How can a small protein grip a surface where greasy and charged side chains lie close together? Covering the greasy ones releases water, but covering a charge is costly unless a partner replaces the water it loses. That is the problem posed by this site on a bacterial DUF433 domain-containing protein.

Target sequence: MKNGIDGILVSSPETCGGRIRIDGTRITVQQIAVWYKQGYSPEELADHYPHLTLAQVYTALAYYHANKSEIETALVYEKQEAERLEREYMKMRSRNHADSLIC

Starting design, a 94-residue minibinder with three helices: SSRRRIRRLLREIRNLRYAVRVFLPDLLADDDDDDDEDSRQNLRMLERFVKSLQRVLDKLEADGDADEEDLAEARRELEERRAQVEHIRRQRRQ

Structure prediction before any mutation:
Amino acid sequence: MKNGIDGILVSSPETCGGRIRIDGTRITVQQIAVWYKQGYSPEELADHYPHLTLAQVYTALAYYHANKSEIETALVYEKQEAERLEREYMKMRSRNHADSLIC
Amino acid sequence: SSRRRIRRLLREIRNLRYAVRVFLPDLLADDDDDDDEDSRQNLRMLERFVKSLQRVLDKLEADGDADEEDLAEARRELEERRAQVEHIRRQRRQ
């Protein structure tokens, strides 16, 4: 079996909430885009994810650029949700000092 | 300018806040060893990013031109992200 570009990205309803990801991993295009927007080069990303090839990283970034509006909208939604949950978490922390969890 | 640089840093730290949420389902999913390795790689990336932001903050503090309220907020928010990442690491280690 040859690894073509067509088989590099996959989505499924049961994995990562249906978000598009690199096949065989739980690493989503959205996650790669987060790091890329922070200034990581594709080569740096491939170094930090040693199971990813440079082809997989570039394919994820190509998808991000081709679908930038969709992915950016999803990131904005996650930002708004995170801000809402953090406000609820901060209220919970104020009432409960013990056993605070992540987030 | 320093004002533009500190505002950019604050934006990056706040983006890390919801970036942690984007990674959180993966980081807490405890299925198989293969999935665990991807989660460890994502955790290492978060740790490296926190360290990178700390270096930027340290440089802005050394420059002395940035607004003190912005620096204090950046320091507090970055400390929260570091504590959050450390908490995740401890949970996975058990």
């Amino acid at each position: 079996m040859k690894n073509g570009i067509d088989g590099i990205l996959v989505s499924s309803p049961e994995t990562c909430g249906g978000r598009i990801r690199i096949d065989g991993t739980r690493i989503t295009v959205q996650q790669i885009a987060v790091w890329y927007k922070q200034g990581y080069s594709p080569e740096e990303l491939a170094d930090h994810y040693p199971h990813l090839t440079l082809a997989q990283v570039y394919t994820a970034l190509a998808y991000y650029h081709a679908n930038k509006s969709e992915i950016e909208t999803a990131l904005v939604y996650e930002k708004q949700e995170a801000e809402r949950l953090e406000r609820e978490y901060m209220k919970m922390r104020s009432r409960n000092h013990a056993d605070s969890l992540i987030c | 300018s320093s004002r533009r640089r500190i505002r950019r840093l604050l934006r990056e730290i706040r983006n890390l806040r919801y970036a942690v949420r984007v990674f959180l389902p993966d980081l807490l999913a405890d299925d198989d060893d293969d999935d665990d390795e991807d989660s460890r790689q994502n955790l290492r990336m978060l740790e490296r990013f926190v360290k990178s932001l700390q270096r930027v903050l340290d440089k802005l503090e050394a420059d002395g031109d940035a607004d003190e309220e912005d620096l204090a907020e950046a320091r507090r928010e970055l400390e929260e992200r570091r504590a959050q990442v450390e908490h995740i690491r401890r949970q996975r280690r058990q």

Every structure and outcome here is computed, and none has been measured in an experiment. Substitutions always belong to the binder, and each candidate is built on, and compared with, the best design so far.

What happens with D26A, F49A and H87E together? Binder D26 grazes target R26 and Q31, F49 rests against target W35 and Q38, and H87, in the third helix, has no steady partner.

Prediction: The candidate is less likely to bind, by the model, and is dropped. No reliable pose emerges. Losing the aromatic ring could matter, but the three effects cannot be separated.

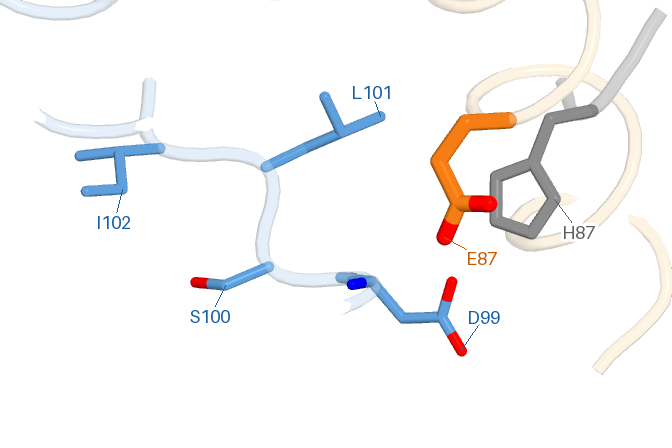
H87E near target D99, S100, L101 and I102, with the old side chain gray, the new one orange and the target's residues blue. Dashes in these pictures mark polar contacts in a single prediction; some don't hold up in repeat predictions, and the text doesn't count them.

What about H87E alone, at that same partnerless position?

Prediction: It is predicted to diminish binding and is set aside. The pose is again uncertain, which the contacts do not explain. The previous result therefore need not reflect either alanine.

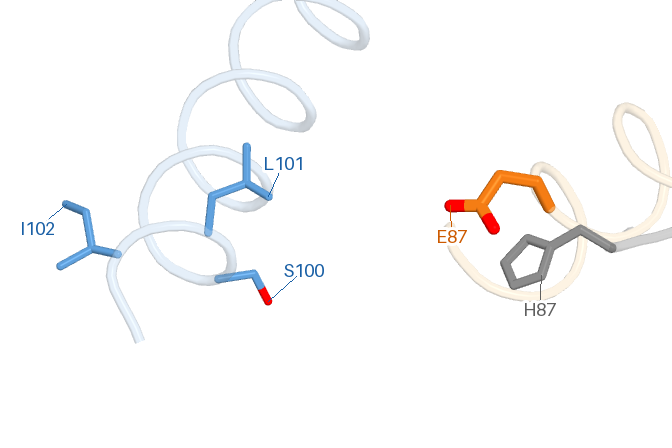
H87E near target S100, L101 and I102.

How does S52R fare, in the second helix, where serine makes no lasting target contact?

Prediction: It is predicted to stabilize the complex and is kept. The longer arginine just reaches target Q38 and Y40, while binder D38 gains a hydrogen bond to target H51. The benefit may be partly indirect.

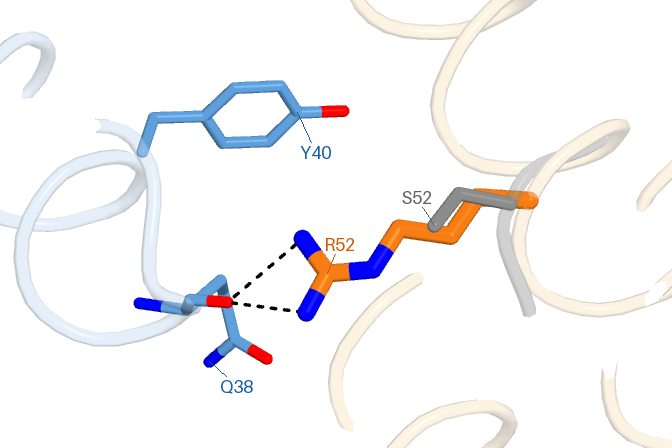
S52R with target Q38 and Y40.

What does D36W do to a loop position that only brushes target R26?

Prediction: Predicted binding is essentially unchanged, so aspartate stays. The tryptophan finds no steady partner, and the pose shifts, with binder R21 replacing R17 in a salt bridge to target E86. A large ring presumably needs something to lie against.

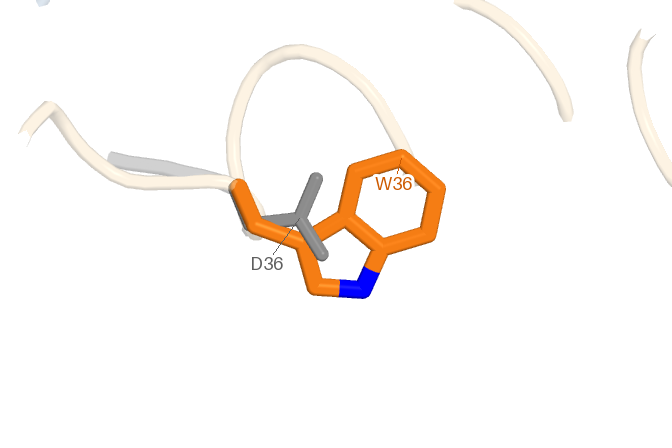
D36W, with no target residue near enough to draw.

What follows from Y18H with D38Q? Binder Y18, in the first helix, leans on target K79. D38, in the second, touches target T25 and I27 and hydrogen-bonds to H51 and the R26 backbone.

Prediction: The pair is predicted to destabilize the complex and is discarded. No dependable pose remains. Glutamine may be too long and lack the charge for aspartate's bonds, though Y18H could also contribute.

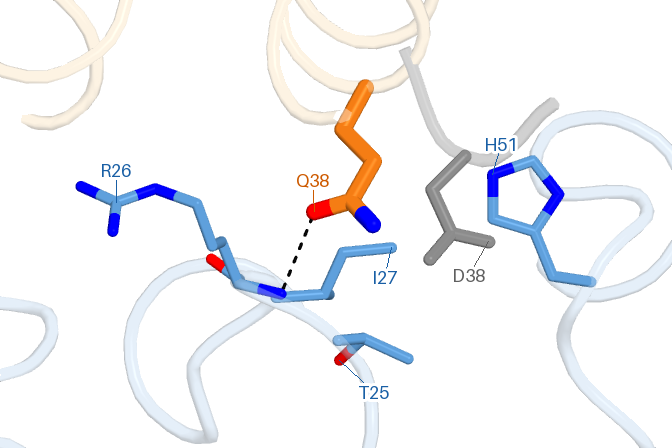
D38Q with target T25, R26, I27 and H51.

And Y18Q with H87E? The tyrosine lies against target K79, and the histidine now grazes target D99.

Prediction: This candidate is more likely to bind, by the model, and both substitutions carry forward. In a shifted pose, Q18 has no steady contact, E87 lies against target Y89, and binder N15 hydrogen-bonds to target Q38. H87E's effect apparently depends on context, here including R52 and Q18.

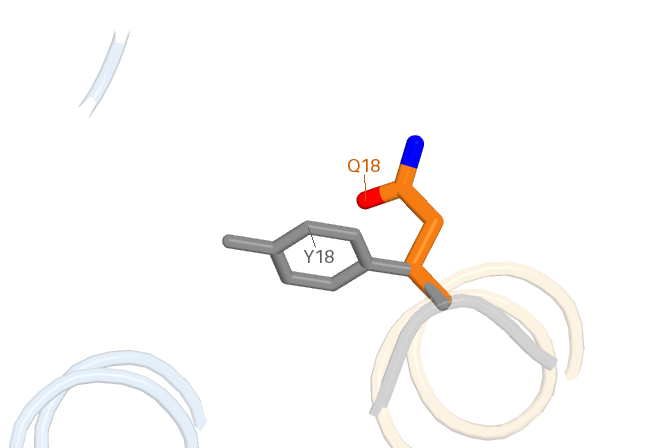
Y18Q, with no target residue within drawing distance.

What would Q41H and L46F do in the second helix? Binder Q41 sits against target Y49 and H51, and L46 against target W35.

Prediction: They are predicted to diminish binding sharply, and neither is kept. The model finds no convincing pose. Rigid rings may crowd this already aromatic patch, but either could be responsible.

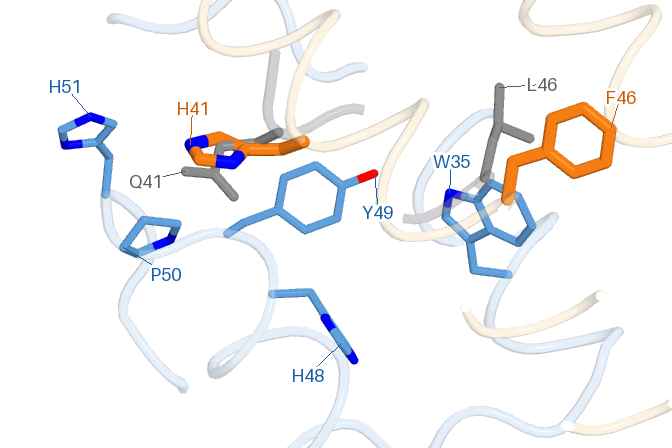
Q41H and L46F with target W35, H48, Y49, P50 and H51.

Does D30N matter, at a loop position without a regular target partner?

Prediction: Modelled binding stays about level, and the substitution is not adopted. Asparagine only skims target R26, suggesting that this particular negative charge is dispensable.

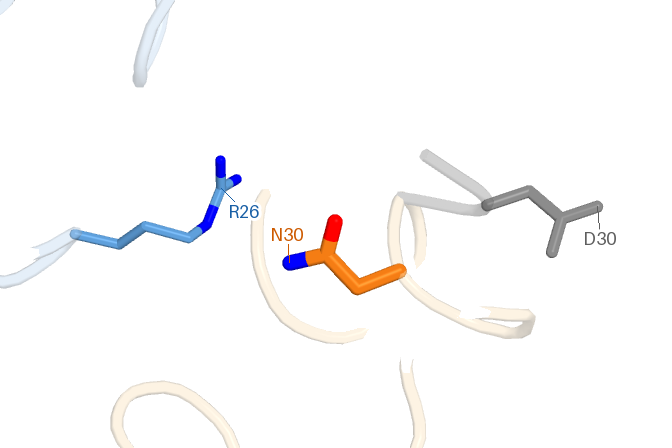
D30N with target R26.

How about D26Q, F49N and Q84D? Binder D26 forms a salt bridge with target R26 and a hydrogen bond with Q31. F49 covers target W35, Q38 and Y40, while Q84 lightly touches target E86 and Y89.

Prediction: The complex is predicted to be about as stable, so nothing carries forward. Q26 hydrogen-bonds to target Q31 and the R26 backbone, and N49 to target Y40 while still touching W35. D84 pairs with target R93 but approaches the like charge of E86. Gains and losses may cancel.

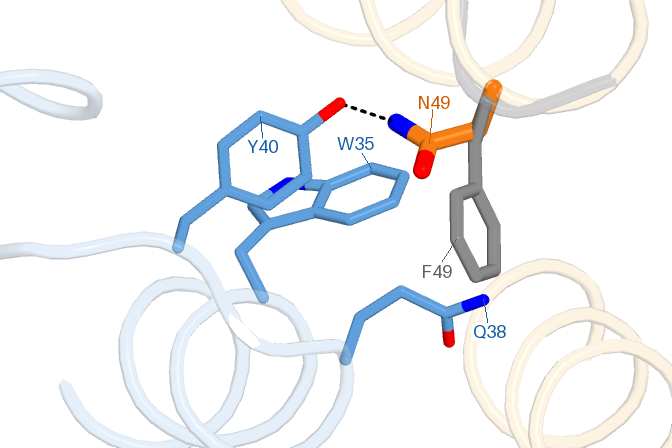
F49N with target W35, Q38 and Y40.

What does A83I bring to the third helix, where alanine scarcely meets target R93?

Prediction: It leaves predicted binding much the same and is passed over. Isoleucine makes equally little contact with target R93, so its extra bulk probably buries little.

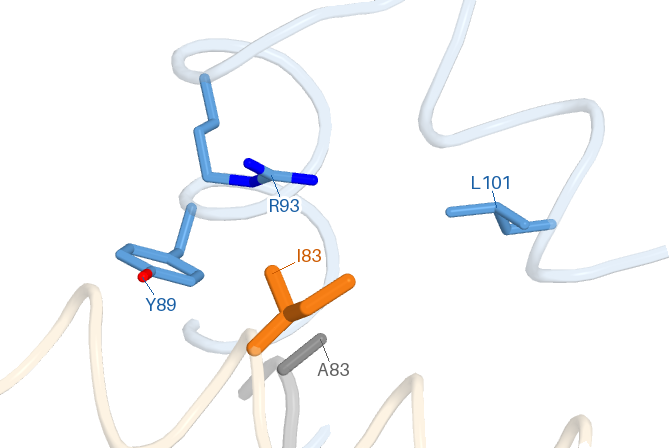
A83I with target Y89, R93 and L101.

What of P25V, D30N and D34P? Binder P25, in the first helix, grazes target L85, and neither loop aspartate holds a steady contact.

Prediction: The trio is predicted to boost binding and joins the best design so far. V25 nestles against target E81, A82 and L85, and binder Q18 gains a hydrogen bond to target K37. N30 and P34 remain without partners. Valine's nonpolar contact is a plausible cause, although no candidate isolates it.

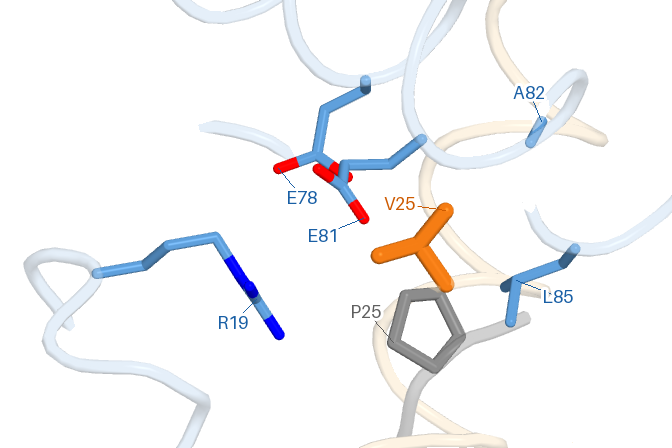
P25V with target R19, E78, E81, A82 and L85.

What comes of F23Y, D38M and R81L? Binder F23 lies on target Q31, V34 and W35. D38 bonds to target H51 and the R26 backbone, and R81 skims target A82, E83 and E86.

Prediction: By the model, the candidate is far less likely to bind, and it is abandoned. It has no trustworthy pose. Methionine cannot reproduce aspartate's hydrogen bonds, and tyrosine might bury an unpaired hydroxyl, but the causes are entangled.

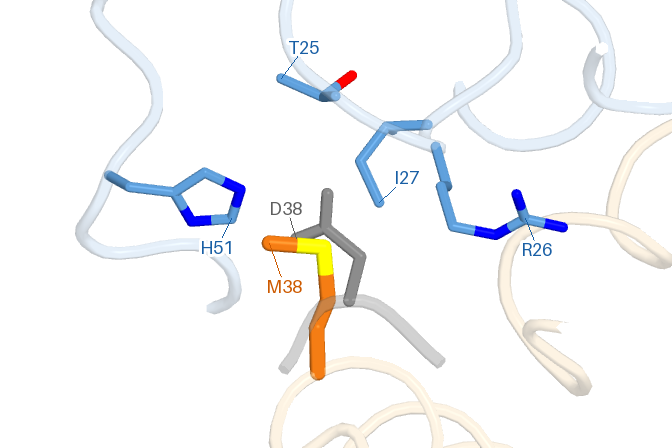
D38M with target T25, R26, I27 and H51.

And D36E with D38K? Binder D36 brushes target R26, while D38 has those same two hydrogen bonds.

Prediction: The pair is predicted to destabilize the complex greatly and is left behind. No clear pose forms. Lysine would bring positive charge near target R26 and cannot accept hydrogen bonds. Three replacements of D38 now point the same way, though each came with other substitutions.

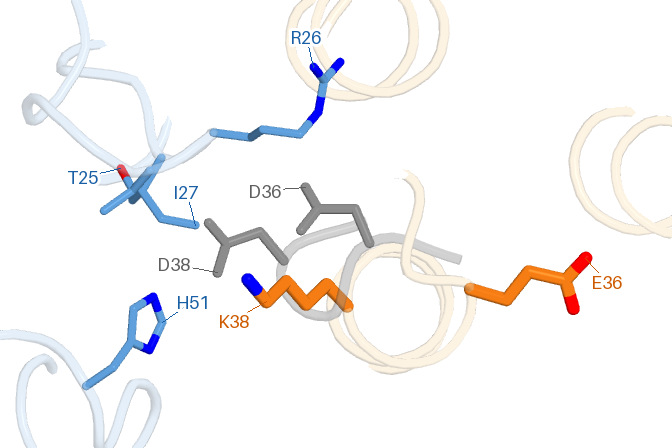
D38K and D36E with target T25, R26, I27 and H51.

What does D31P do in the loop? Binder D31 touches target T15, hydrogen-bonds to the C16 backbone, and holds target R26 through a salt bridge and its own backbone.

Prediction: A large loss of binding is predicted, so D31 remains. Proline makes no steady contact, the pose moves, and the first helix loses its hydrogen bonds to target K37 and Q38. Removing the carboxylate and constraining the backbone probably releases an anchor.

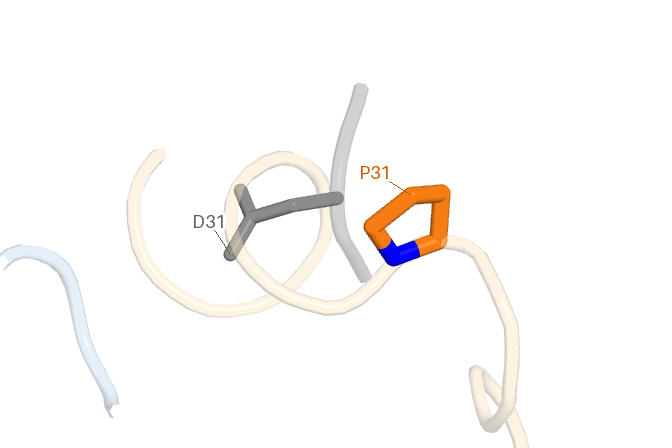
D31P, with no target residue close enough to show.

How do N15D and A19Q fare in the first helix? Binder N15 hydrogen-bonds to the backbone of target K37 and, through its own backbone, to Q38. A19 sits against target V34.

Prediction: This candidate is much less likely to bind, by the model, and goes no further. In a shifted pose, D15 touches target Q38 without either hydrogen bond, and Q19 spreads onto target V34 and W35. Aspartate lacks asparagine's donor group, and glutamine may wedge the helices apart.

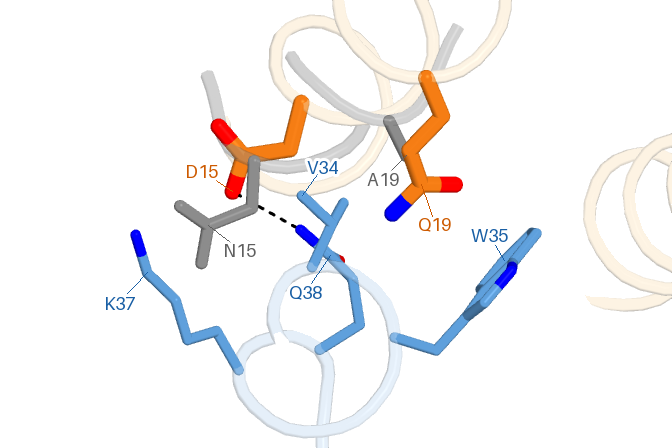
A19Q and N15D with target V34, W35, K37 and Q38.

What happens with R48L and Q84T? Binder R48 hydrogen-bonds to target H48, and Q84 lightly meets target A82, L85 and E86.

Prediction: The pair is predicted to stabilize the complex greatly and is kept. L48 only grazes target W35, but T84 hydrogen-bonds to target E86 and lies against M90. Binder L24 and L28 also gain contact with target E86. The shorter threonine may allow a closer fit, though the leucine's share is unknown.

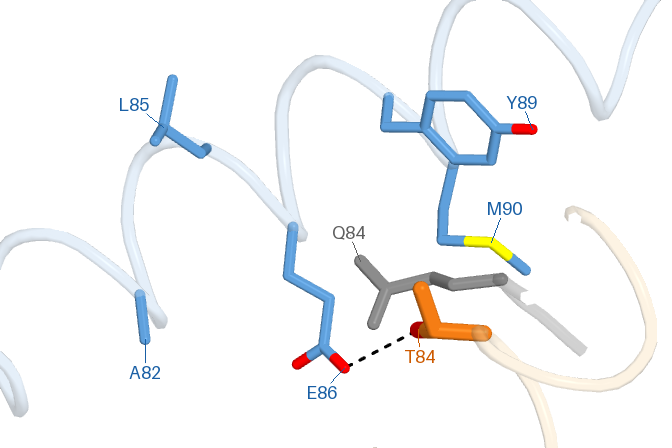
Q84T with target A82, L85, E86, Y89 and M90.

What does L16G do in the first helix, where leucine rests on target Q38?

Prediction: It is predicted to diminish binding severely, so leucine stays. Glycine hardly reaches target Q38, and as the pose shifts, binder A19 and V22 lose contact with target V34. Glycine removes contact surface and may also loosen the helix.

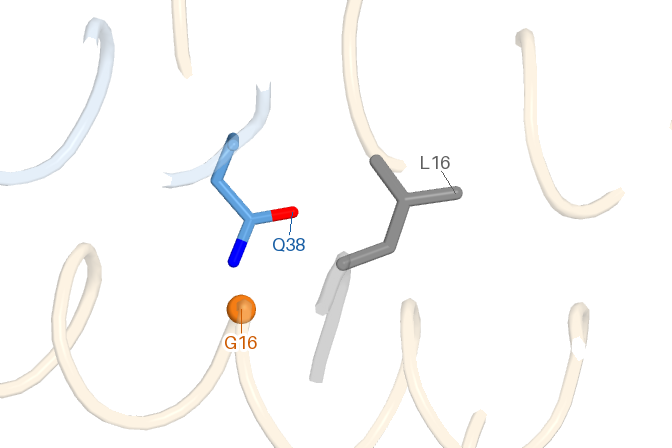
L16G with target Q38.

The best design overall carries Y18Q, P25V, D30N, D34P, R48L, S52R, Q84T and H87E. By the model, it is far more likely to bind than the start, and its interface is predicted with confidence.

Final sequence: SSRRRIRRLLREIRNLRQAVRVFLVDLLANDDDPDDEDSRQNLRMLELFVKRLQRVLDKLEADGDADEEDLAEARRELEERRATVEEIRRQRRQ

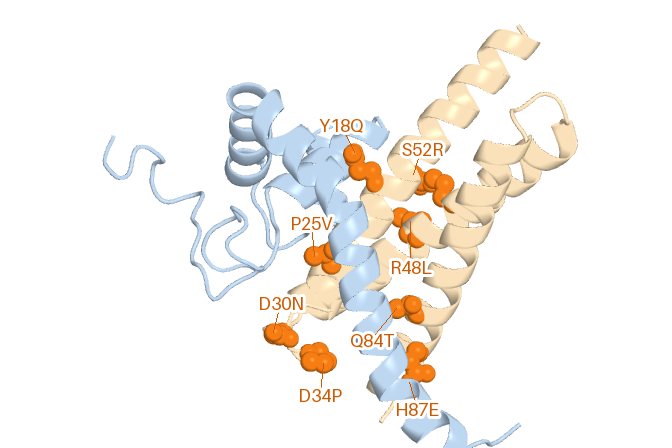
The whole final complex, with the target pale blue, the binder pale orange and side chains that differ from the start as orange spheres.

What, then, does this target want? The predictions favor nonpolar cover for target V34 and W35, supplied by binder A19, V22, F23 and M45, with L16 against target Q38 and V25 and L28 against target L85. Binder position 49 also meets target W35, but tolerates asparagine in one combination.

Around that core, the predictions favor short polar side chains with specific partners: binder D31 at target R26, D38 at target H51 and the R26 backbone, N15 at the target K37 backbone, and T84 at target E86. Binder R52 reaches target Y40, while E87 meets target Y89 and is favored only in context.

They argue against proline at binder position 31 and glycine at 16. Less certainly, since these came in combinations, they disfavor replacing D38, adding rings at 41 and 46, or pairing aspartate at 15 with a larger residue at 19. Extra bulk at binder positions 36 and 83, where it finds little to touch, brings no predicted gain.